The target is a bacterial protein of the Dabb family. The site of interest spans parts of two helices and their neighbouring loops, and the binder is an antibody Fv. Every structure and outcome here comes from a prediction model, and no binding was measured.

Target sequence: MVYHIVMWNFLDSMTEEEKKSAGSRIKEELMAVKEQVKGAISIEVILSPLSSSNMEMALMSSFENEKALKQYQEHPAHLKAADYIRKVTCSRACMDYEI

Starting design: VH: QVQLVESGGGLVQPGGSLRLSCAASGFTIRNSEISWVRQAPGKGLEWVSAISEYTGLEYYADSVKGRFTISRDNSKNTLYLQMNSLRAEDTAVYYCARDNIDNGRREPFAVWGQGTLVTVSS VL: QSALTQPASVSGSPGQSITISCTGTSSEVGGFLGISWYQQHPGKAPKLMIYGNSKRPSGVSNRFSGSKSGNTASLTISGLQAGDEADYYCSSLHLVSDVIVFGTGTKVEIK

Structure prediction before any mutation:
């Protein structure tokens, strides 16, 4: 099983209301991609981090194997969502691992 | 020094074609968000097209969809705009412009080229 | 393609403050990149003056300030100088279509 974890901060020019709205759109779009990708096991978008966090949004996801992760990342709906995320976020960190 | 230089403009008849080039220096085009923006003589700015540096998806203004194609050549560090089926209303100075993305900031169209003039004369 | 509405011109005397408005629909003004402002002198490429509604790029004078309230963004130029005579454009990312929208442009005149 392959795990895909990504964390972001929103742009520092965004208000809290703008961050909430952008986060909700991102969650909706990423969750919709799951329904279209074979081998996507779990996808969860975290929008309410605890105060000890230095990151504002996270994707917590799992896939059957690396091939399924690649199909998810290359899916047209994911590419569209990734472009939006890129426009409203900064500081991207990613960890992929297998268990 | 970050720089963008447009070329390929000129006089063309309606229905004709031109290819514009945007040569980049001081940064890698592969890692950058760059748009084509045009300005008709005596008029305002109009966004035309962009290609995502991350996904490679192509975005177009409705006024140019189906007629213009954006592309890039990473080996030449150059962005292109192929313009087909040109119309009088496409007459404009064409700029390329790059976003700056740094340290949690996104500065839209922070770097501009000098522009290249396209004249579509009937 | 829609455009954000700006006054055609605004004028002021040297040393005064002026404000340029930029108005649109909630989809046009509410984009999460915020409103950007560009200064363009005749025959020159535009220059980014304000981004994210109110942020200044490095090297832009603090005489330039931006704000947004409701569906109207504003650029204020304080201590007006001859070099401020130019065209000014606002811009945003459209919430729904994800295309860039520019304002109609404002000529600033020093009298």
């Amino acid at each position: 099983m392959v795990y895909h974890i990504v964390m972001w901060n929103f742009l520092d020019s965004m208000t809290e209301e703008e961050k909430k709205s952008a986060g909700s759109r991102i969650k909706e779009e990423l969750m919709a991609v799951k329904e279209q990708v074979k081998g996507a096991i779990s996808i969860e978008v975290i929008l309410s981090p605890l105060s000890s966090s230095n990151m504002e949004m996270a994707l917590m996801s799992s896939f059957e194997n690396e091939k399924a992760l690649k199909q998810y990342q290359e899916h047209p709906a994911h590419l569209k969502a990734a472009d939006y995320i890129r426009k409203v976020t900064c500081s991207r960190a990613c960890m992929d691992y297998e268990i | 020094q970050v720089q963008l230089v447009e070329s390929g403009g000129g006089l063309v008849q309606p229905g004709g074609s031109l290819r514009l080039s945007c040569a980049a220096s001081g940064f890698t085009i592969r890692n950058s968000e760059i748009s084509w923006v045009r300005q008709a003589p005596g008029k305002g700015l109009e966004w035309v097209s962009a290609i995502s540096e991350y996904t490679g998806l192509e975005y177009y203004a409705d006024s140019v969809k189906g007629r213009f194609t954006i592309s890039r050549d990473n080996s030449k560090n150059t962005l292109y705009l192929q313009m087909n089926s040109l119309r009088a209303e496409d007459t404009a100075v064409y700029y390329c412009a790059r976003d700056n993305i740094d340290n949690g900031r996104r500065e839209p169209f922070a770097v501009w080229g000098q522009g290249t003039l396209v004249t579509v004369s009937s | 393609q829609s455009a954000l509405t700006q006054p055609a011109s605004v004028s002021g005397s040297p040393g005064q403050s002026i404000t340029i408005s930029c108005t649109g629909t909630s989809s046009e003004v509410g984009g999460f990149l915020g409103i950007s402002w560009y200064q363009q002198h005749p025959g020159k490429a535009p220059k980014l003056m304000i981004y994210g509604n109110s942020k200044r790029p490095s090297g832009v004078s603090n005489r330039f300030s931006g704000s947004k309230s409701g569906n109207t963004a504003s650029l204020t130029i304080s201590g007006l100088q001859a070099g401020d005579e130019a065209d000014y454009y606002c811009s945003s990312l459209h919430l729904v279509s994800d295309v860039i929208v520019f304002g109609t442009g404002t000529k600033v005149e020093i009298k």

Binder residues carry H: (heavy chain) or L: (light chain) and are numbered sequentially along each chain. Unprefixed residues belong to the target. Each step is built on, and compared with, the current lead.

## Step 1: CDR-H2 and CDR-H3

Could H:S52R, H:E53D and H:G104N weaken the interaction? The starting design has no reliable placement on the target, so these positions have no known partners.

Unlikely; predicted binding stays similar. The variant also fails to settle, and the starting design remains the current lead.

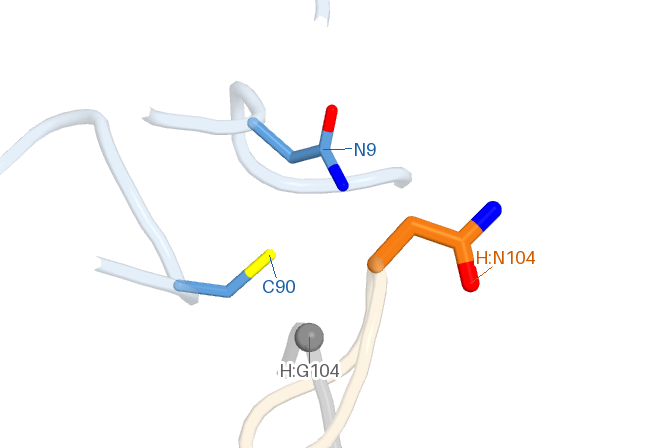
H:G104N near Asn9 and Cys90, with the old side chain gray, the new one orange and target residues blue. Only one of the repeated predictions is pictured each time, with dashes for its possible hydrogen bonds; some don't hold up in repeat predictions, and the text doesn't count them.

## Step 2: Light position 55

Would L:K55V, in CDR-L2 of this still unplaced binder, disrupt binding?

No, modelled binding looks undisturbed. The valine finds no lasting contact and is not kept.

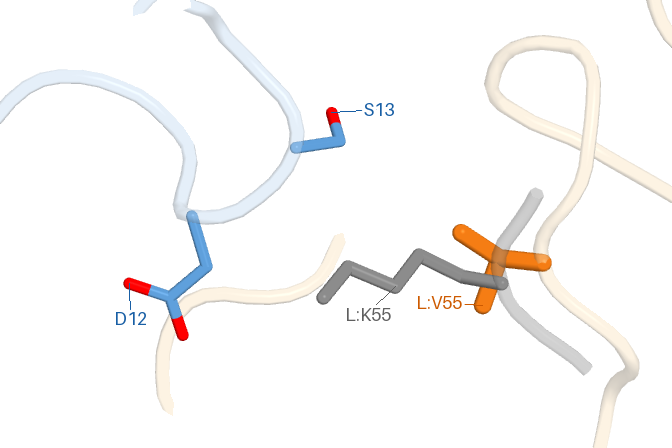
L:K55V near Asp12 and Ser13.

## Step 3: Heavy position 105

H:R105D reverses a charge in CDR-H3, where the arginine has no established partner. Is the binder better, worse or equivalent?

It is predicted to be far better and becomes the current lead. H:Asp105 rests against Ser13 and hydrogen-bonds to it, including to its backbone. A short carboxylate can accept bonds that arginine cannot, which probably anchors CDR-H3 to this loop.

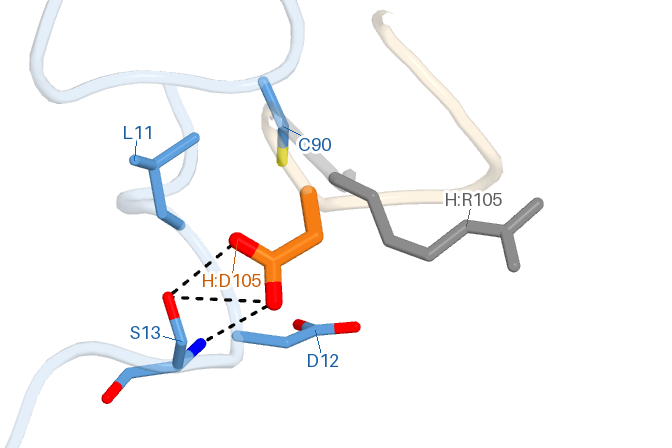
H:R105D with Leu11, Asp12, Ser13 and Cys90.

## Step 4: Light position 34

In CDR-L1, L:Gly34 only grazes Glu18. Does L:G34Y improve on the current lead?

No, computed binding is on a par. The tyrosine lies against Leu11, but that contact apparently adds little, so glycine stays.

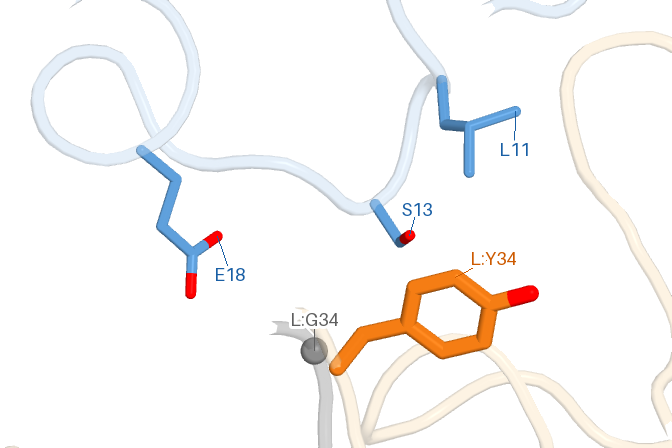
L:G34Y with Leu11, Ser13 and Glu18.

## Step 5: Heavy position 54

H:Tyr54 in CDR-H2 packs against Ala82 and Arg86. If we introduce H:Y54G, does binding go down?

Yes, it drops in the prediction. Glycine holds no contact, and neighbouring H:Thr55 loses its packing on Leu79. The ring probably both covers the helix surface and steadies its own loop, and it is retained.

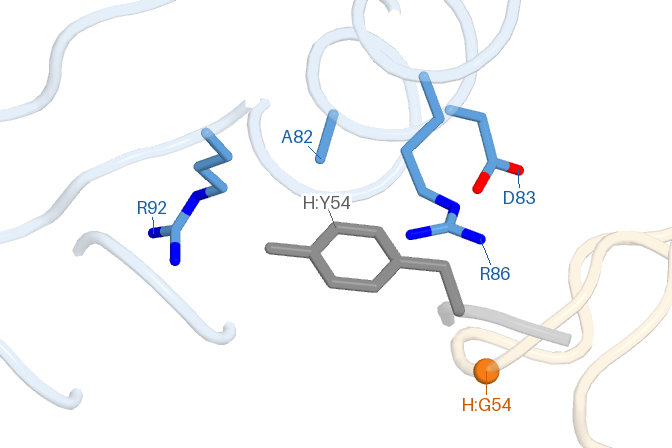
H:Y54G with Ala82, Asp83, Arg86 and Arg92.

## Step 6: Heavy position 101

H:Ile101 in CDR-H3 has no consistent partner. Does H:I101R make the binder stickier?

Yes, it is predicted to be stickier, and this becomes the current lead. The arginine packs on Arg86 and hydrogen-bonds to the backbones of Arg86 and Thr89. Reaching those carbonyls seems to outweigh the nearby positive charge of Arg86.

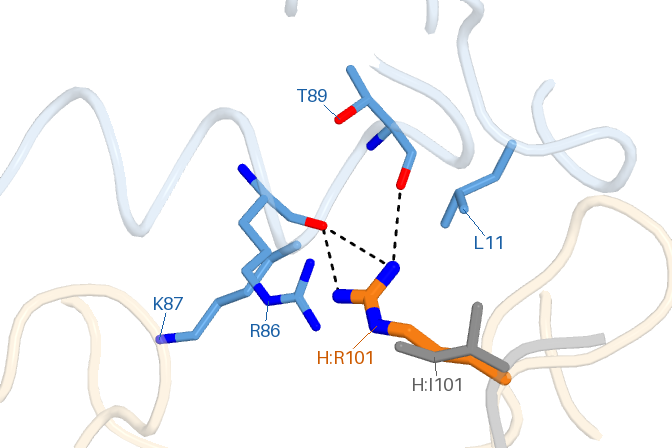
H:I101R with Leu11, Arg86, Lys87 and Thr89.

## Step 7: Three CDR-H2 positions

H:Ser52 and H:Thr55 hydrogen-bond to Asp83. H:Thr55 also packs on Leu79 and Asp83, and H:Leu57 on Leu79 and Lys80. Could H:S52V, H:T55N and H:L57M together weaken the interaction?

Yes, the model suggests a large weakening, and all three are dropped. The binder no longer docks reliably. Removing both hydroxyls from beside Asp83 is a plausible cause, though no mutation is tested alone.

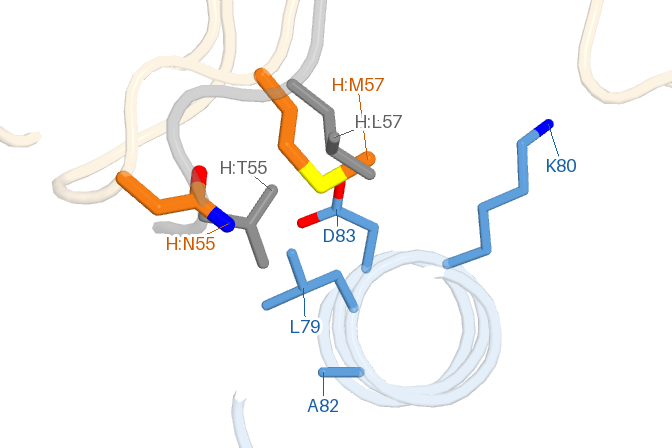
H:T55N and H:L57M, overlaid on the earlier design's pose, with Leu79, Lys80, Ala82 and Asp83.

## Step 8: Heavy position 103

H:Asn103 in CDR-H3 just brushes Asp12. Would H:N103D disrupt binding?

No, predicted binding is about the same, and asparagine stays. The aspartate bonds to Ser91 through its own backbone, a contact that needs no particular side chain.

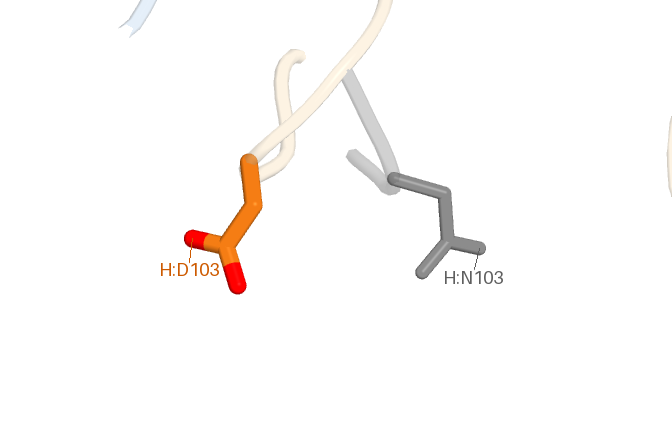
H:N103D, with the old binder overlaid on the new pose and no target residue close enough to draw.

## Step 9: Across the light chain

L:Gly34 grazes Glu18, L:Lys55 packs on Ser13, and L:Leu93 in CDR-L3 packs on Lys87. Do L:G34R, L:K55P and L:L93R make a better, worse or equivalent binder?

The model favors the current lead; this variant is worse. L:Arg34 gains a salt bridge to Glu18, a hydrogen bond to Ser13 and packing on Met14, while L:Phe32 meets Glu18 and Ser21. However, L:Pro55 and L:Arg93 hardly reach their partners, and L:Asp98 loses its salt bridge to Arg25. Repulsion between L:Arg93 and Lys87 may contribute, but the three effects cannot be separated.

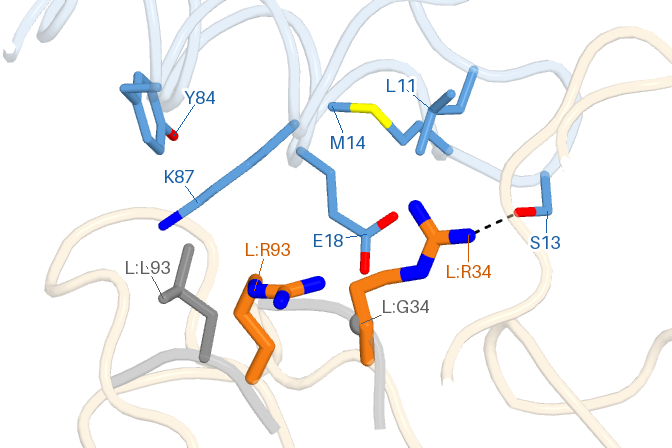
L:G34R and L:L93R with Leu11, Ser13, Met14, Glu18, Tyr84 and Lys87.

## Step 10: CDR-H3 and CDR-L3

H:Arg106 packs on Leu11 and Lys87, L:Leu93 packs on Lys87, and the L:Leu95 backbone bonds to Arg25. Do H:R106S, L:L93Y and L:L95F improve on the current lead?

No, computed binding declines sharply, and none is kept. L:Tyr93 packs on Lys87 and L:Phe95 on Tyr84, but H:Ser106 loses touch with the target. The hydrogen bonds from H:Gly104 to Asp12 and H:Asp105 to Ser13 vanish too. A loosened CDR-H3 may be responsible, though this combination cannot establish that.

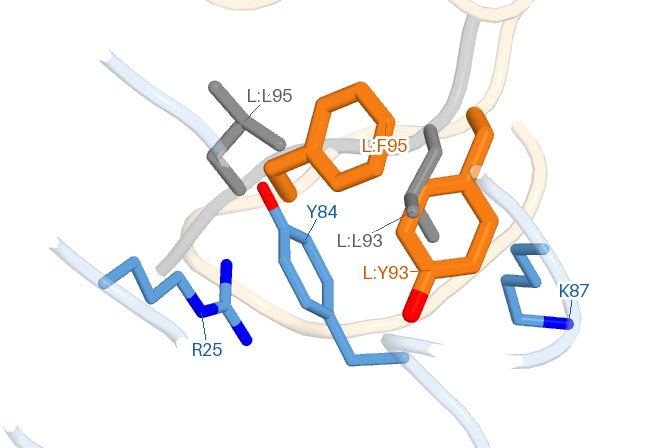
L:L95F and L:L93Y with Arg25, Tyr84 and Lys87.

## Step 11: Light position 30

L:Gly30 in CDR-L1 makes no lasting contact. If we introduce L:G30S, does binding go down?

No, it holds steady in the model. Serine finds no partner either, which likely explains the tie, and glycine stays.

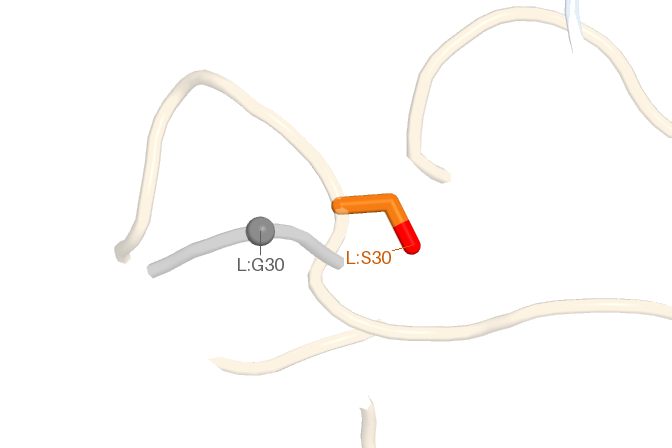
L:G30S, with the old binder overlaid on the new pose and no target residue within drawing range.

## Step 12: Heavy position 106

H:Arg106 lies against Leu11 and Lys87. Does H:R106Y make the binder stickier?

No, it is predicted to be much less sticky, so arginine stays. Tyrosine contacts only Leu11, and H:Asp105 loses its packing on Ser13 and its bond to that residue's backbone. The long, flexible arginine appears to hold its neighbour in place.

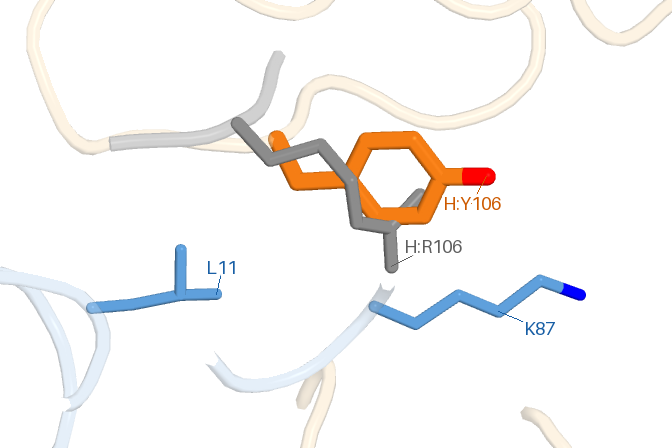
H:R106Y with Leu11 and Lys87.

## Step 13: Light position 95

In CDR-L3, the backbone of L:Leu95 bonds to Arg25. Could L:L95E weaken the interaction?

Yes, the prediction is weaker, and the mutation is dropped. Glutamate packs on Tyr84 and the light chain makes some new contacts, but the L:Asn53 bond to Glu18 and the L:Asp98 salt bridge to Arg25 are lost. The added charge may shift how this chain sits.

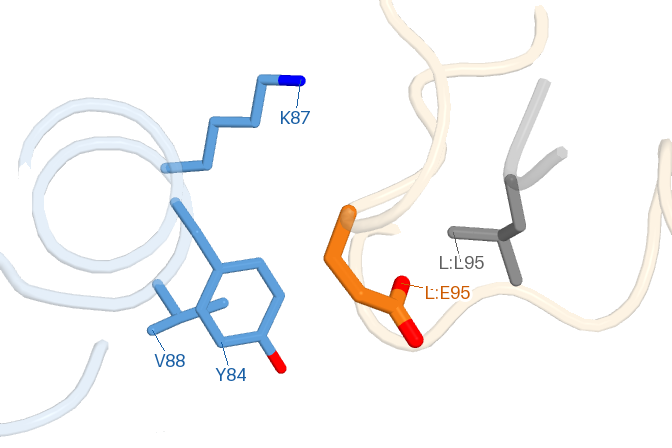
L:L95E, with the old binder overlaid on the new pose, near Tyr84, Lys87 and Val88.

## Step 14: CDR-H3 and CDR-L3

H:Gly104 bonds backbone to backbone with Asp12, L:Leu93 packs on Lys87, and the L:Leu95 backbone bonds to Arg25. Would H:G104N, L:L93F and L:L95S disrupt binding?

No, they enhance predicted binding, and all three enter the current lead. H:Asn104 keeps the Asp12 bond, L:Phe93 packs on both Tyr84 and Lys87, and L:Ser95 only skims Arg25 and Tyr84. The H:Asn103 backbone gains a bond to Ser91, and L:Asp98 pairs with Lys80. Broader aromatic packing may help, but the credit belongs to the set.

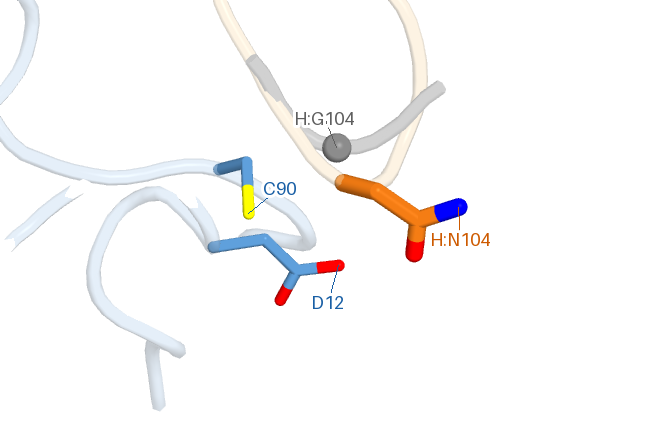
H:G104N with Asp12 and Cys90.

## Step 15: Heavy position 106

H:Arg106 now packs on Leu11 and bonds to the Lys87 backbone, despite their like charges. In this setting, is H:R106Y better, worse or equivalent?

It is predicted to be far worse and is not kept. Tyrosine packs on Lys87, and H:Glu33 gains a salt bridge there. Yet the hydrogen bonds from H:Asp105 to the Ser13 backbone, H:Asn103 to Ser91 and L:Asn53 to Glu18 disappear. All three variants lacking H:Arg106 lose that Ser13 backbone bond, suggesting that arginine braces the loop.

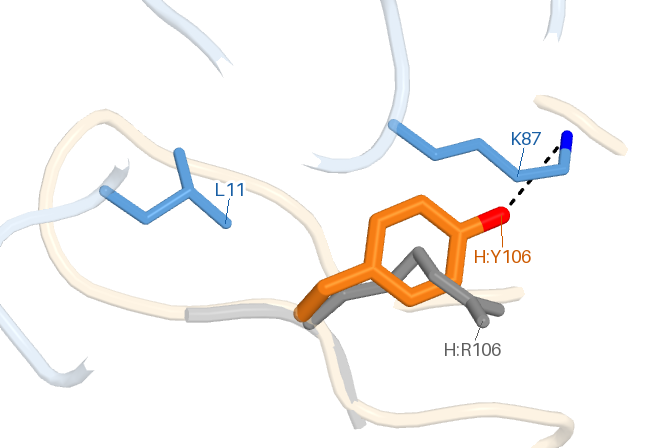
H:R106Y, with the old binder overlaid on the new pose, near Leu11 and Lys87.

## What this target wants

The best design comes from step 14 and carries H:I101R, H:G104N, H:R105D, L:L93F and L:L95S. It has a confidently modelled interface and is predicted to bind far better than the start.

Final design: VH: QVQLVESGGGLVQPGGSLRLSCAASGFTIRNSEISWVRQAPGKGLEWVSAISEYTGLEYYADSVKGRFTISRDNSKNTLYLQMNSLRAEDTAVYYCARDNRDNNDREPFAVWGQGTLVTVSS VL: QSALTQPASVSGSPGQSITISCTGTSSEVGGFLGISWYQQHPGKAPKLMIYGNSKRPSGVSNRFSGSKSGNTASLTISGLQAGDEADYYCSSFHSVSDVIVFGTGTKVEIK

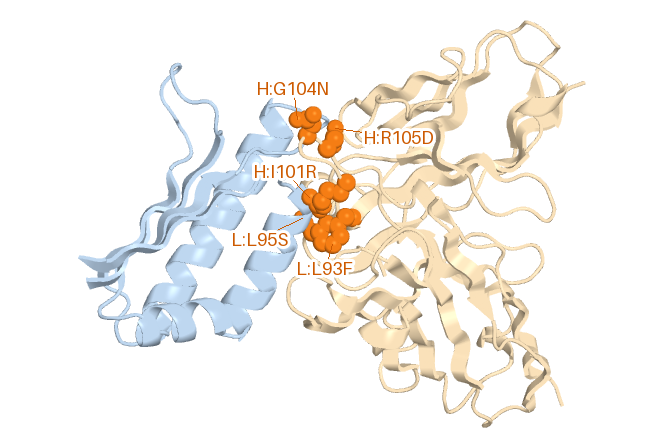
The final complex, with the target pale blue, the binder pale orange and side chains that differ from the start as orange spheres.

The predictions favor a CDR-H3 that grips exposed target backbone: aspartate at H:105 for Ser13, arginine at H:101 for Arg86 and Thr89, and arginine at H:106 for Leu11 and Lys87. In CDR-H2, they favor an aromatic ring at H:54 against Ala82 and Arg86, with H:Glu53 also pairing with Arg86. The hydroxyls of H:Ser52, H:Thr55 and H:Tyr59 meet Asp83, beside nonpolar H:Leu57 on Leu79 and Lys80.

On the light chain, phenylalanine at L:93 against Tyr84 and Lys87 and a small serine at L:95 are favored as part of a combination. L:Asn53 and framework L:Lys68 engage Glu18.

The predictions argue against replacing H:Arg106, removing the H:Tyr54 ring, changing H:52, H:55 and H:57 together, or putting glutamate at L:95. Here, new contacts do not appear to repay the loss of CDR-H3's hydrogen bonds.